# Fitting a nanobody to holo-[acyl-carrier-protein] synthase

The surface this nanobody covers spans helices, a strand and a loop, with hydrophobic patches set among charged side chains. It belongs to holo-[acyl-carrier-protein] synthase from Gammaproteobacteria. All structures and binding effects here are computed, not measured.

Target sequence: MIVGIGSDLVHISRIEAVLERQGEAFAKRILRSEEFETFCQKNNPRQRAAFLAKRFAAKEALSKALKTGIGKVSWQHILVSNTASGAPEMTLSDEALKVFSTLGAKNIHLSLSDEQDMALAFVVLSA

Starting nanobody: DVQLQASGGGSVQAGGSLRLSCVASQNTDALDIAGWYRQVPGSQRERVALILYDVTEYAGSVEGRFTISRDNAKNSIYLQMNNLKPEDSAVYYCRAYDDYSYWGQGTQVTVSS

Numbering runs sequentially along each chain, without an antibody scheme. Every swap is in the binder, and each variant is built from and compared with the best design so far.

## The helical face and the loop beside it

Binder Y53, in CDR2, lies against target V18, Q22 and F26 and hydrogen-bonds to R29, while binder Y102 grazes target I70 and G71. What does Y53R/Y102P do? Predicted affinity decreases sharply. No reliable complex emerges, and the two effects cannot be separated.

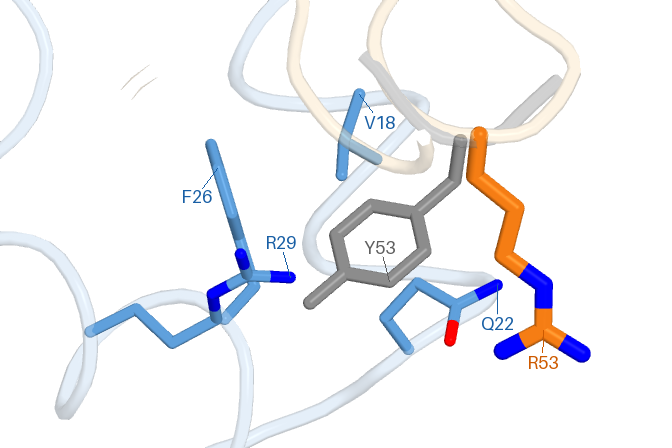
Y53R overlaid on the earlier pose, with the old side chain gray, the new one orange and target V18, Q22, F26 and R29 blue. Here and below, any dashes link polar atoms that lie close in one sampled model; the text follows the consensus of the predictions, so the two can differ.

How does I33R/Y100H fare, when CDR1's I33 touches target F26, R29 and W75, and CDR3's Y100 meets target K72, V73 and S74? It ranks far worse, with no dependable placement. Arginine may clash with the aromatic patch or repel target R29, though neither swap is isolated.

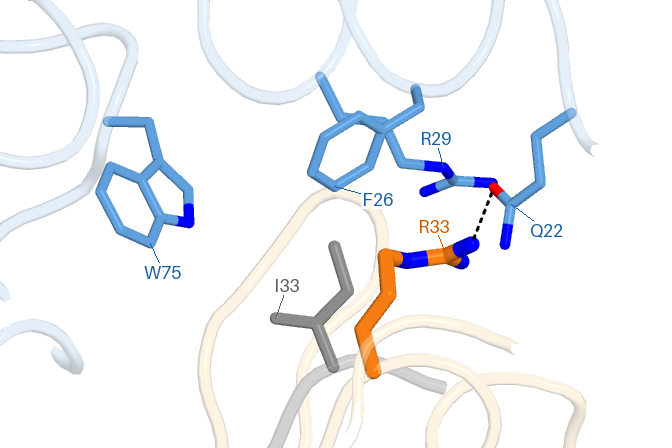
I33R beside target Q22, F26, R29 and W75.

What if Y100F just removes the hydroxyl from the ring lying along that target loop? Computed binding is about level, and the starting design stays. The phenylalanine only brushes target K72 and S74, suggesting that close contact here matters little.

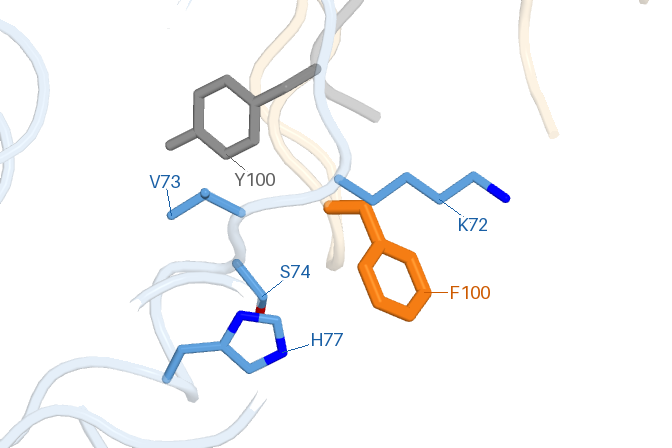
Y100F near target K72, V73 and S74, with the old binder overlaid on the new pose.

## The edge of the strand

Binder E57 rests against target V10, H11 and R14, hydrogen-bonding to H11's side chain and backbone. What follows from E57M? Predicted affinity increases, making this the best design so far. Methionine keeps only the R14 contact, while binder W103 gains a hydrogen bond to the backbone of target T68. Perhaps glutamate's bonds do not repay the cost of stripping water from its charge.

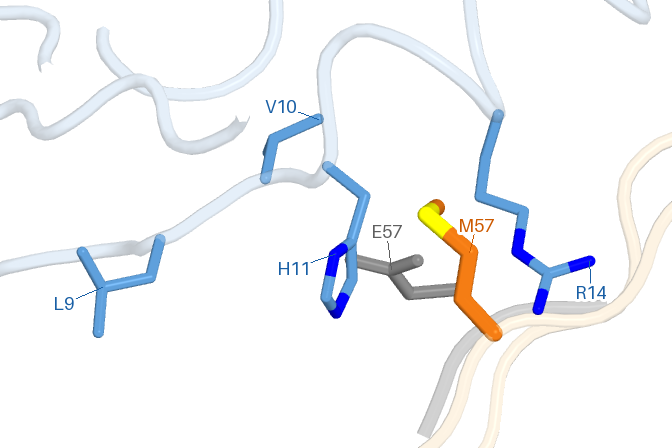
E57M beside target L9, V10, H11 and R14.

## Around the target's aromatic residues

With M57 carried forward, what happens when I33V trims one carbon from the side chain touching target F26, R29 and W75? Computed binding goes down steeply. Valine reaches only R29, so isoleucine's contact with the two rings probably matters.

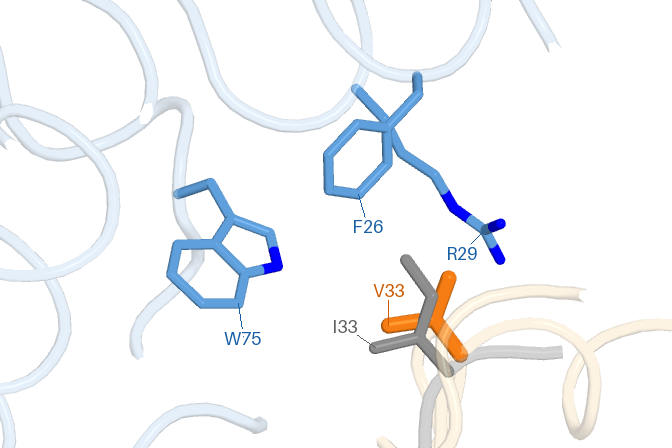
I33V with target F26, R29 and W75.

Binder L52 touches target V18, and binder Y97 leans on target W75, hydrogen-bonding to E60 and, through its own backbone, to R29. Where does L52F/Y97F land? It scores below the best design so far. F52 reaches target I15, V18, F26 and F56, while F97 retains only W75. Lost hydrogen bonds or crowding by the larger F52 could outweigh the added contacts.

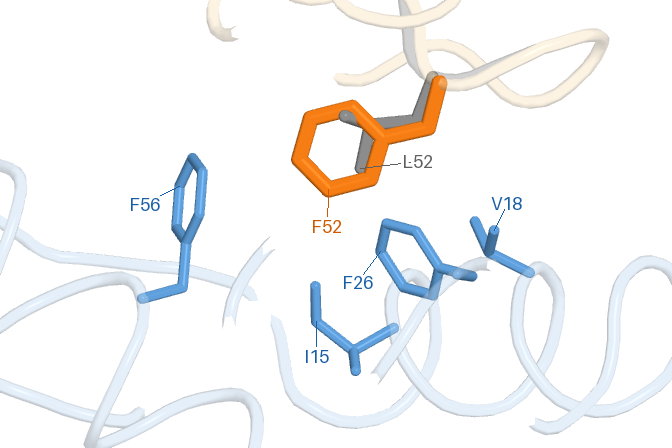
L52F among target I15, V18, F26 and F56.

What about Y53F/V55P, which changes the tyrosine bonded to target R29 and the valine against target R14, A17 and V18? It greatly underperforms in silico. F53 keeps the ring contacts without the hydrogen bond, and proline touches only V18. Either loss could be responsible, as could proline's constraint on the backbone.

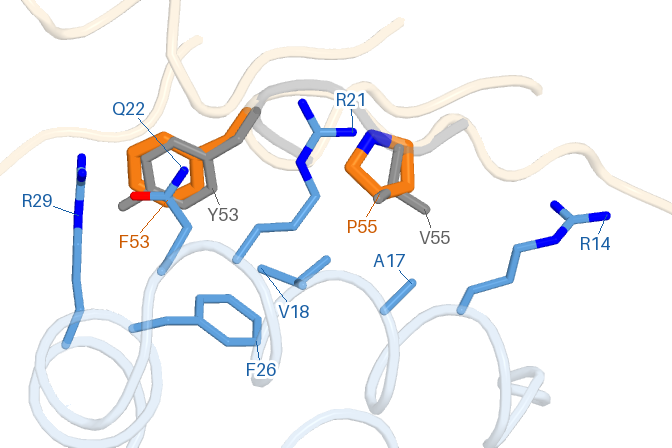
Y53F/V55P facing target R14, A17, V18, Q22, F26 and R29.

How does Y53R behave alone, replacing the ring against target V18, Q22 and F26? It ranks far worse, and its position on the target is uncertain. This swap is damaging by itself, plausibly because it removes aromatic packing and brings a positive charge near target R29.

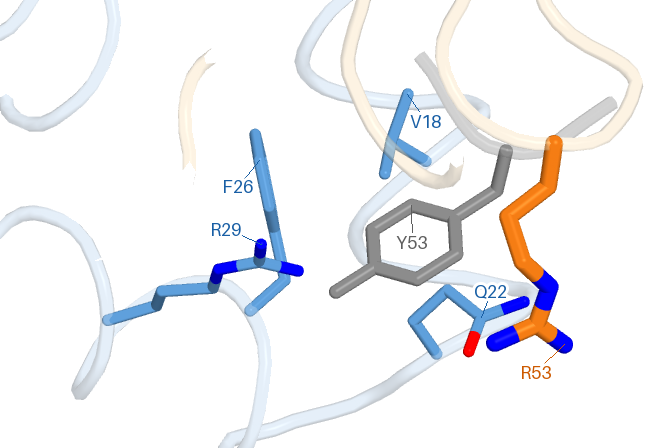
Y53R overlaid on the earlier pose near target V18, Q22, F26 and R29.

## The flanks of the site

Binder Y100 now contacts target K72, S74 and H77. What does Y100T change? Predicted affinity hardly moves, and the swap is not kept. Threonine touches only K72, so the ring appears dispensable.

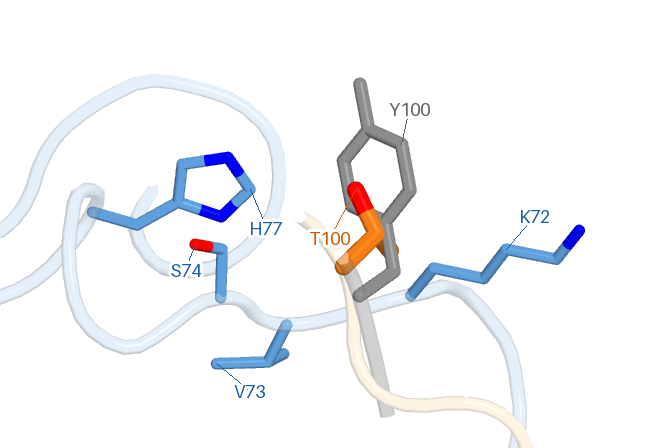
Y100T beside target K72, V73, S74 and H77.

And M57Y/Y100T, which also replaces the methionine resting on target R14? Computed binding goes down. Y57 contacts target H11 and R14 and hydrogen-bonds to L9's backbone, but binder T100 merely skims the target loop and binder W103 loses its bond to target T68. Since Y100T alone is neutral, the stiffer, bulkier Y57 is the likelier cause.

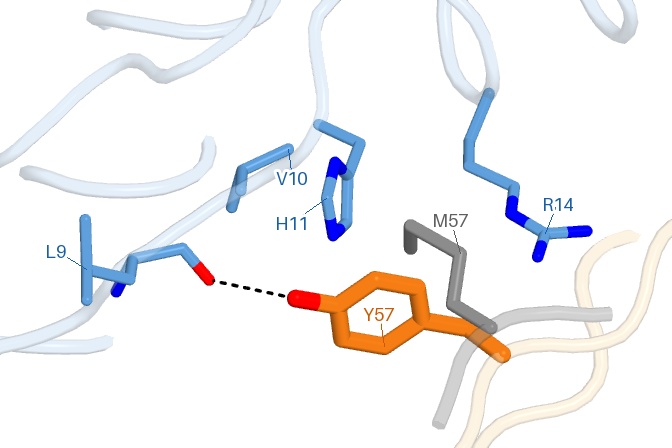
M57Y beside target L9, V10, H11 and R14.

## Charges and packing along the helices

Binder L52 and Y53 both touch target V18, with Y53 also reaching Q22, F26 and R29. What comes of L52E/Y53R? The variant scores far below the best design so far and yields no trustworthy complex. Y53R alone does likewise, so the glutamate's effect remains unknown.

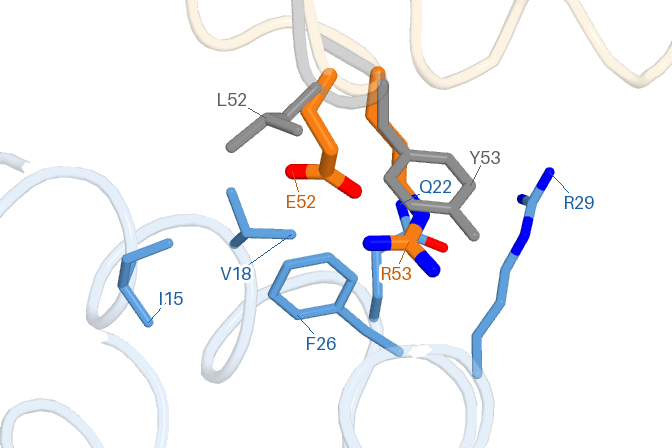
L52E/Y53R overlaid on the earlier pose near target I15, V18, F26 and R29.

Binder R95 forms a salt bridge with target E60, and binder Y97 engages target R29, E60 and W75. How does R95T/Y97K compare? Predicted affinity decreases greatly. T95 only grazes target I70, K97 sits against the like-charged target R29, and binder D1 loses its salt bridge to target K72. Poorer charge matching is a likely explanation, though neither swap is tested alone.

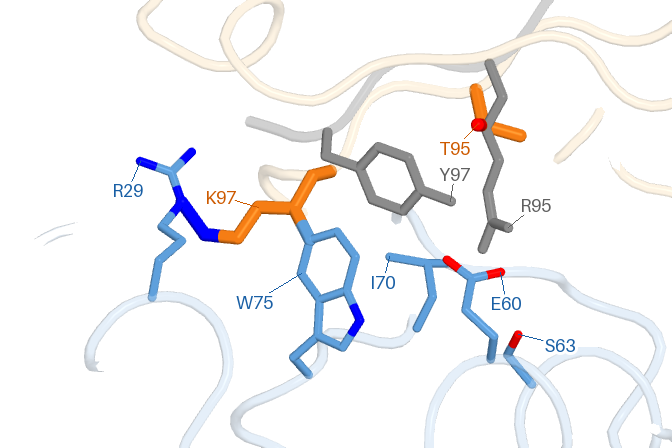
R95T/Y97K with target R29, E60, I70 and W75.

Binder D54 lies against target R21 and forms a salt bridge with it. Does lengthening it through D54E matter? The ranking is essentially unchanged, and aspartate stays. Glutamate touches R21 without the bridge, which suggests that this pairing contributes little.

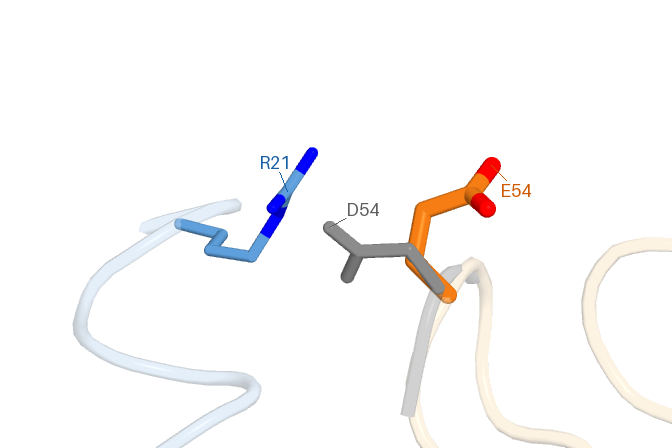
D54E next to target R21.

What happens with Y53L/D98W, given that Y53 hydrogen-bonds to target R29 and D98 now scarcely reaches it? Computed binding goes far down, leaving no reliable structure. Leucine lacks tyrosine's ring and hydroxyl, but tryptophan's bulk may also contribute.

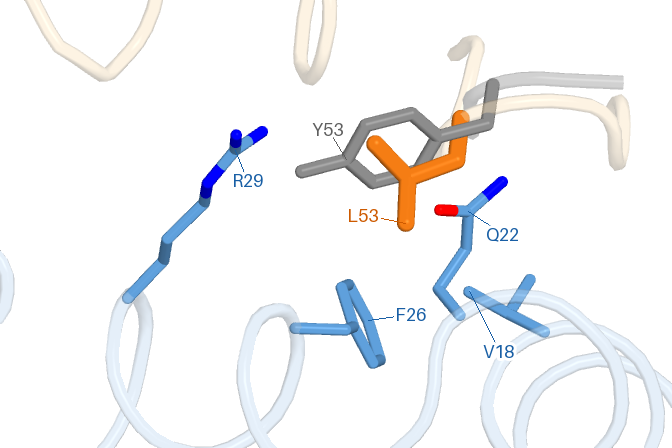
Y53L facing target V18, Q22, F26 and R29.

Where does Y53F/M57Y fall, altering the side chains against target F26 and R14 respectively? It underperforms in silico by a wide margin. With its placement uncertain, contacts cannot explain why, although both swaps also appear in earlier unfavorable pairs.

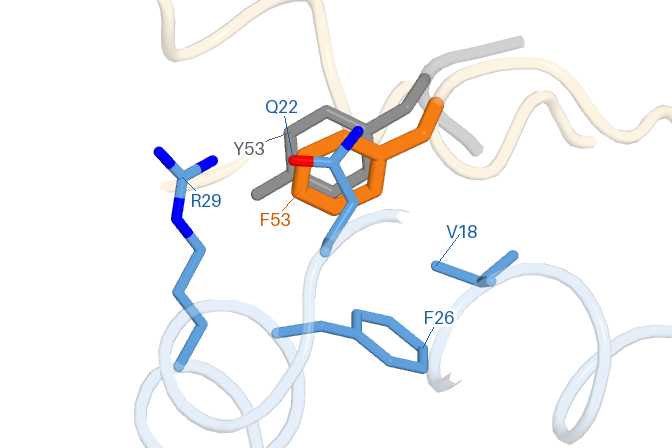
Y53F facing target V18, Q22, F26 and R29.

## CDR3 at the loop, CDR2 at the helices

The backbone of binder D99 hydrogen-bonds to target S74, and binder S101 pairs backbone to backbone with target V73. What does D99G/S101F bring? Predicted affinity increases greatly, and this becomes the best design so far. Both bonds persist, F101 settles against target V73, S74 and W75, and binder Y97 gains a hydrogen bond to target S74. The ring probably covers more nonpolar surface, while glycine may ease the turn; the credit belongs to the pair.

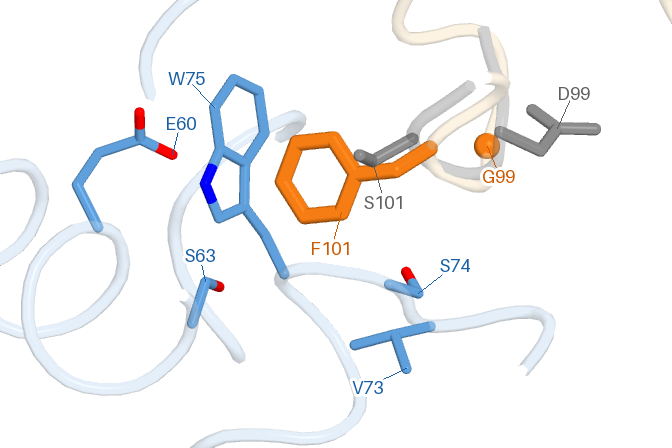
D99G/S101F with target E60, S63, V73, S74 and W75.

From there, how does L52K/F101Y fare, changing that ring and the leucine against target V18 and F26? It ranks far worse, without a dependable bound arrangement. Lysine's charge may suit the hydrophobic patch poorly, or the added hydroxyl may lack room.

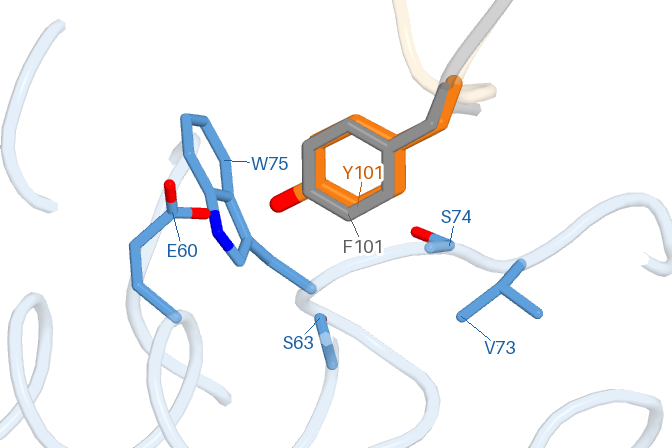
F101Y overlaid on the earlier pose near target E60, S63, V73 and W75.

Binder Y53 meets target Q22, F26 and R29, while binder V55 meets target R14, A17, V18 and R21. What results from Y53K/V55K? Computed binding goes down sharply, and the complex cannot be modelled with confidence. Repulsion between the lysines and the target's arginines is a plausible cause, along with lost packing.

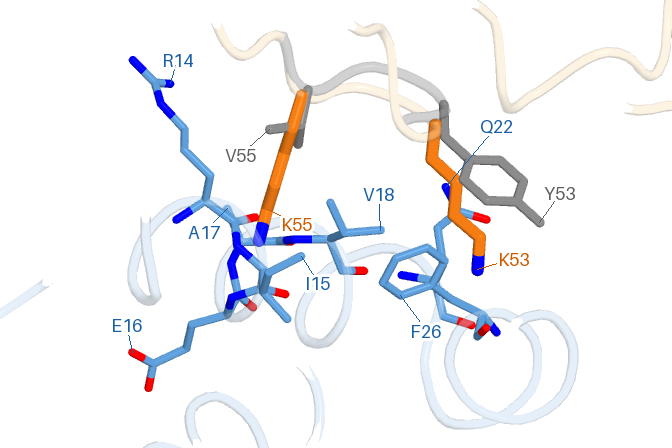
Y53K/V55K overlaid on the earlier pose near target R14, A17, V18, Q22 and F26.

## The whole interface

The best design overall carries E57M/D99G/S101F and ranks far better than the start, with a confidently predicted interface.

Final nanobody: DVQLQASGGGSVQAGGSLRLSCVASQNTDALDIAGWYRQVPGSQRERVALILYDVTMYAGSVEGRFTISRDNAKNSIYLQMNNLKPEDSAVYYCRAYDGYFYWGQGTQVTVSS

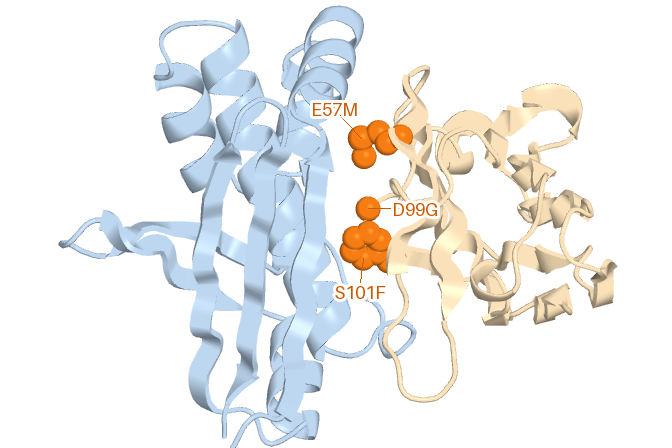
The final complex, with the target pale blue, the binder pale orange and the side chains changed by E57M/D99G/S101F as orange spheres.

Against target V18, F26 and W75, the predictions favor closely fitted hydrophobic side chains: isoleucine at binder position 33, tyrosine at 53 with its bond to target R29, and, on evidence from paired swaps only, leucine at 52 and valine at 55. Flexible, uncharged methionine suits position 57 beside target R14.

In CDR3, they favor keeping R95 opposite target E60 and Y97 against target W75, with G99 and F101 together along the target loop. Binder positions 54 and 100 tolerate the single swaps tried. The changes to avoid are shortening I33, replacing Y53, and adding positive charge to the binder where it faces the target's arginine-lined helices.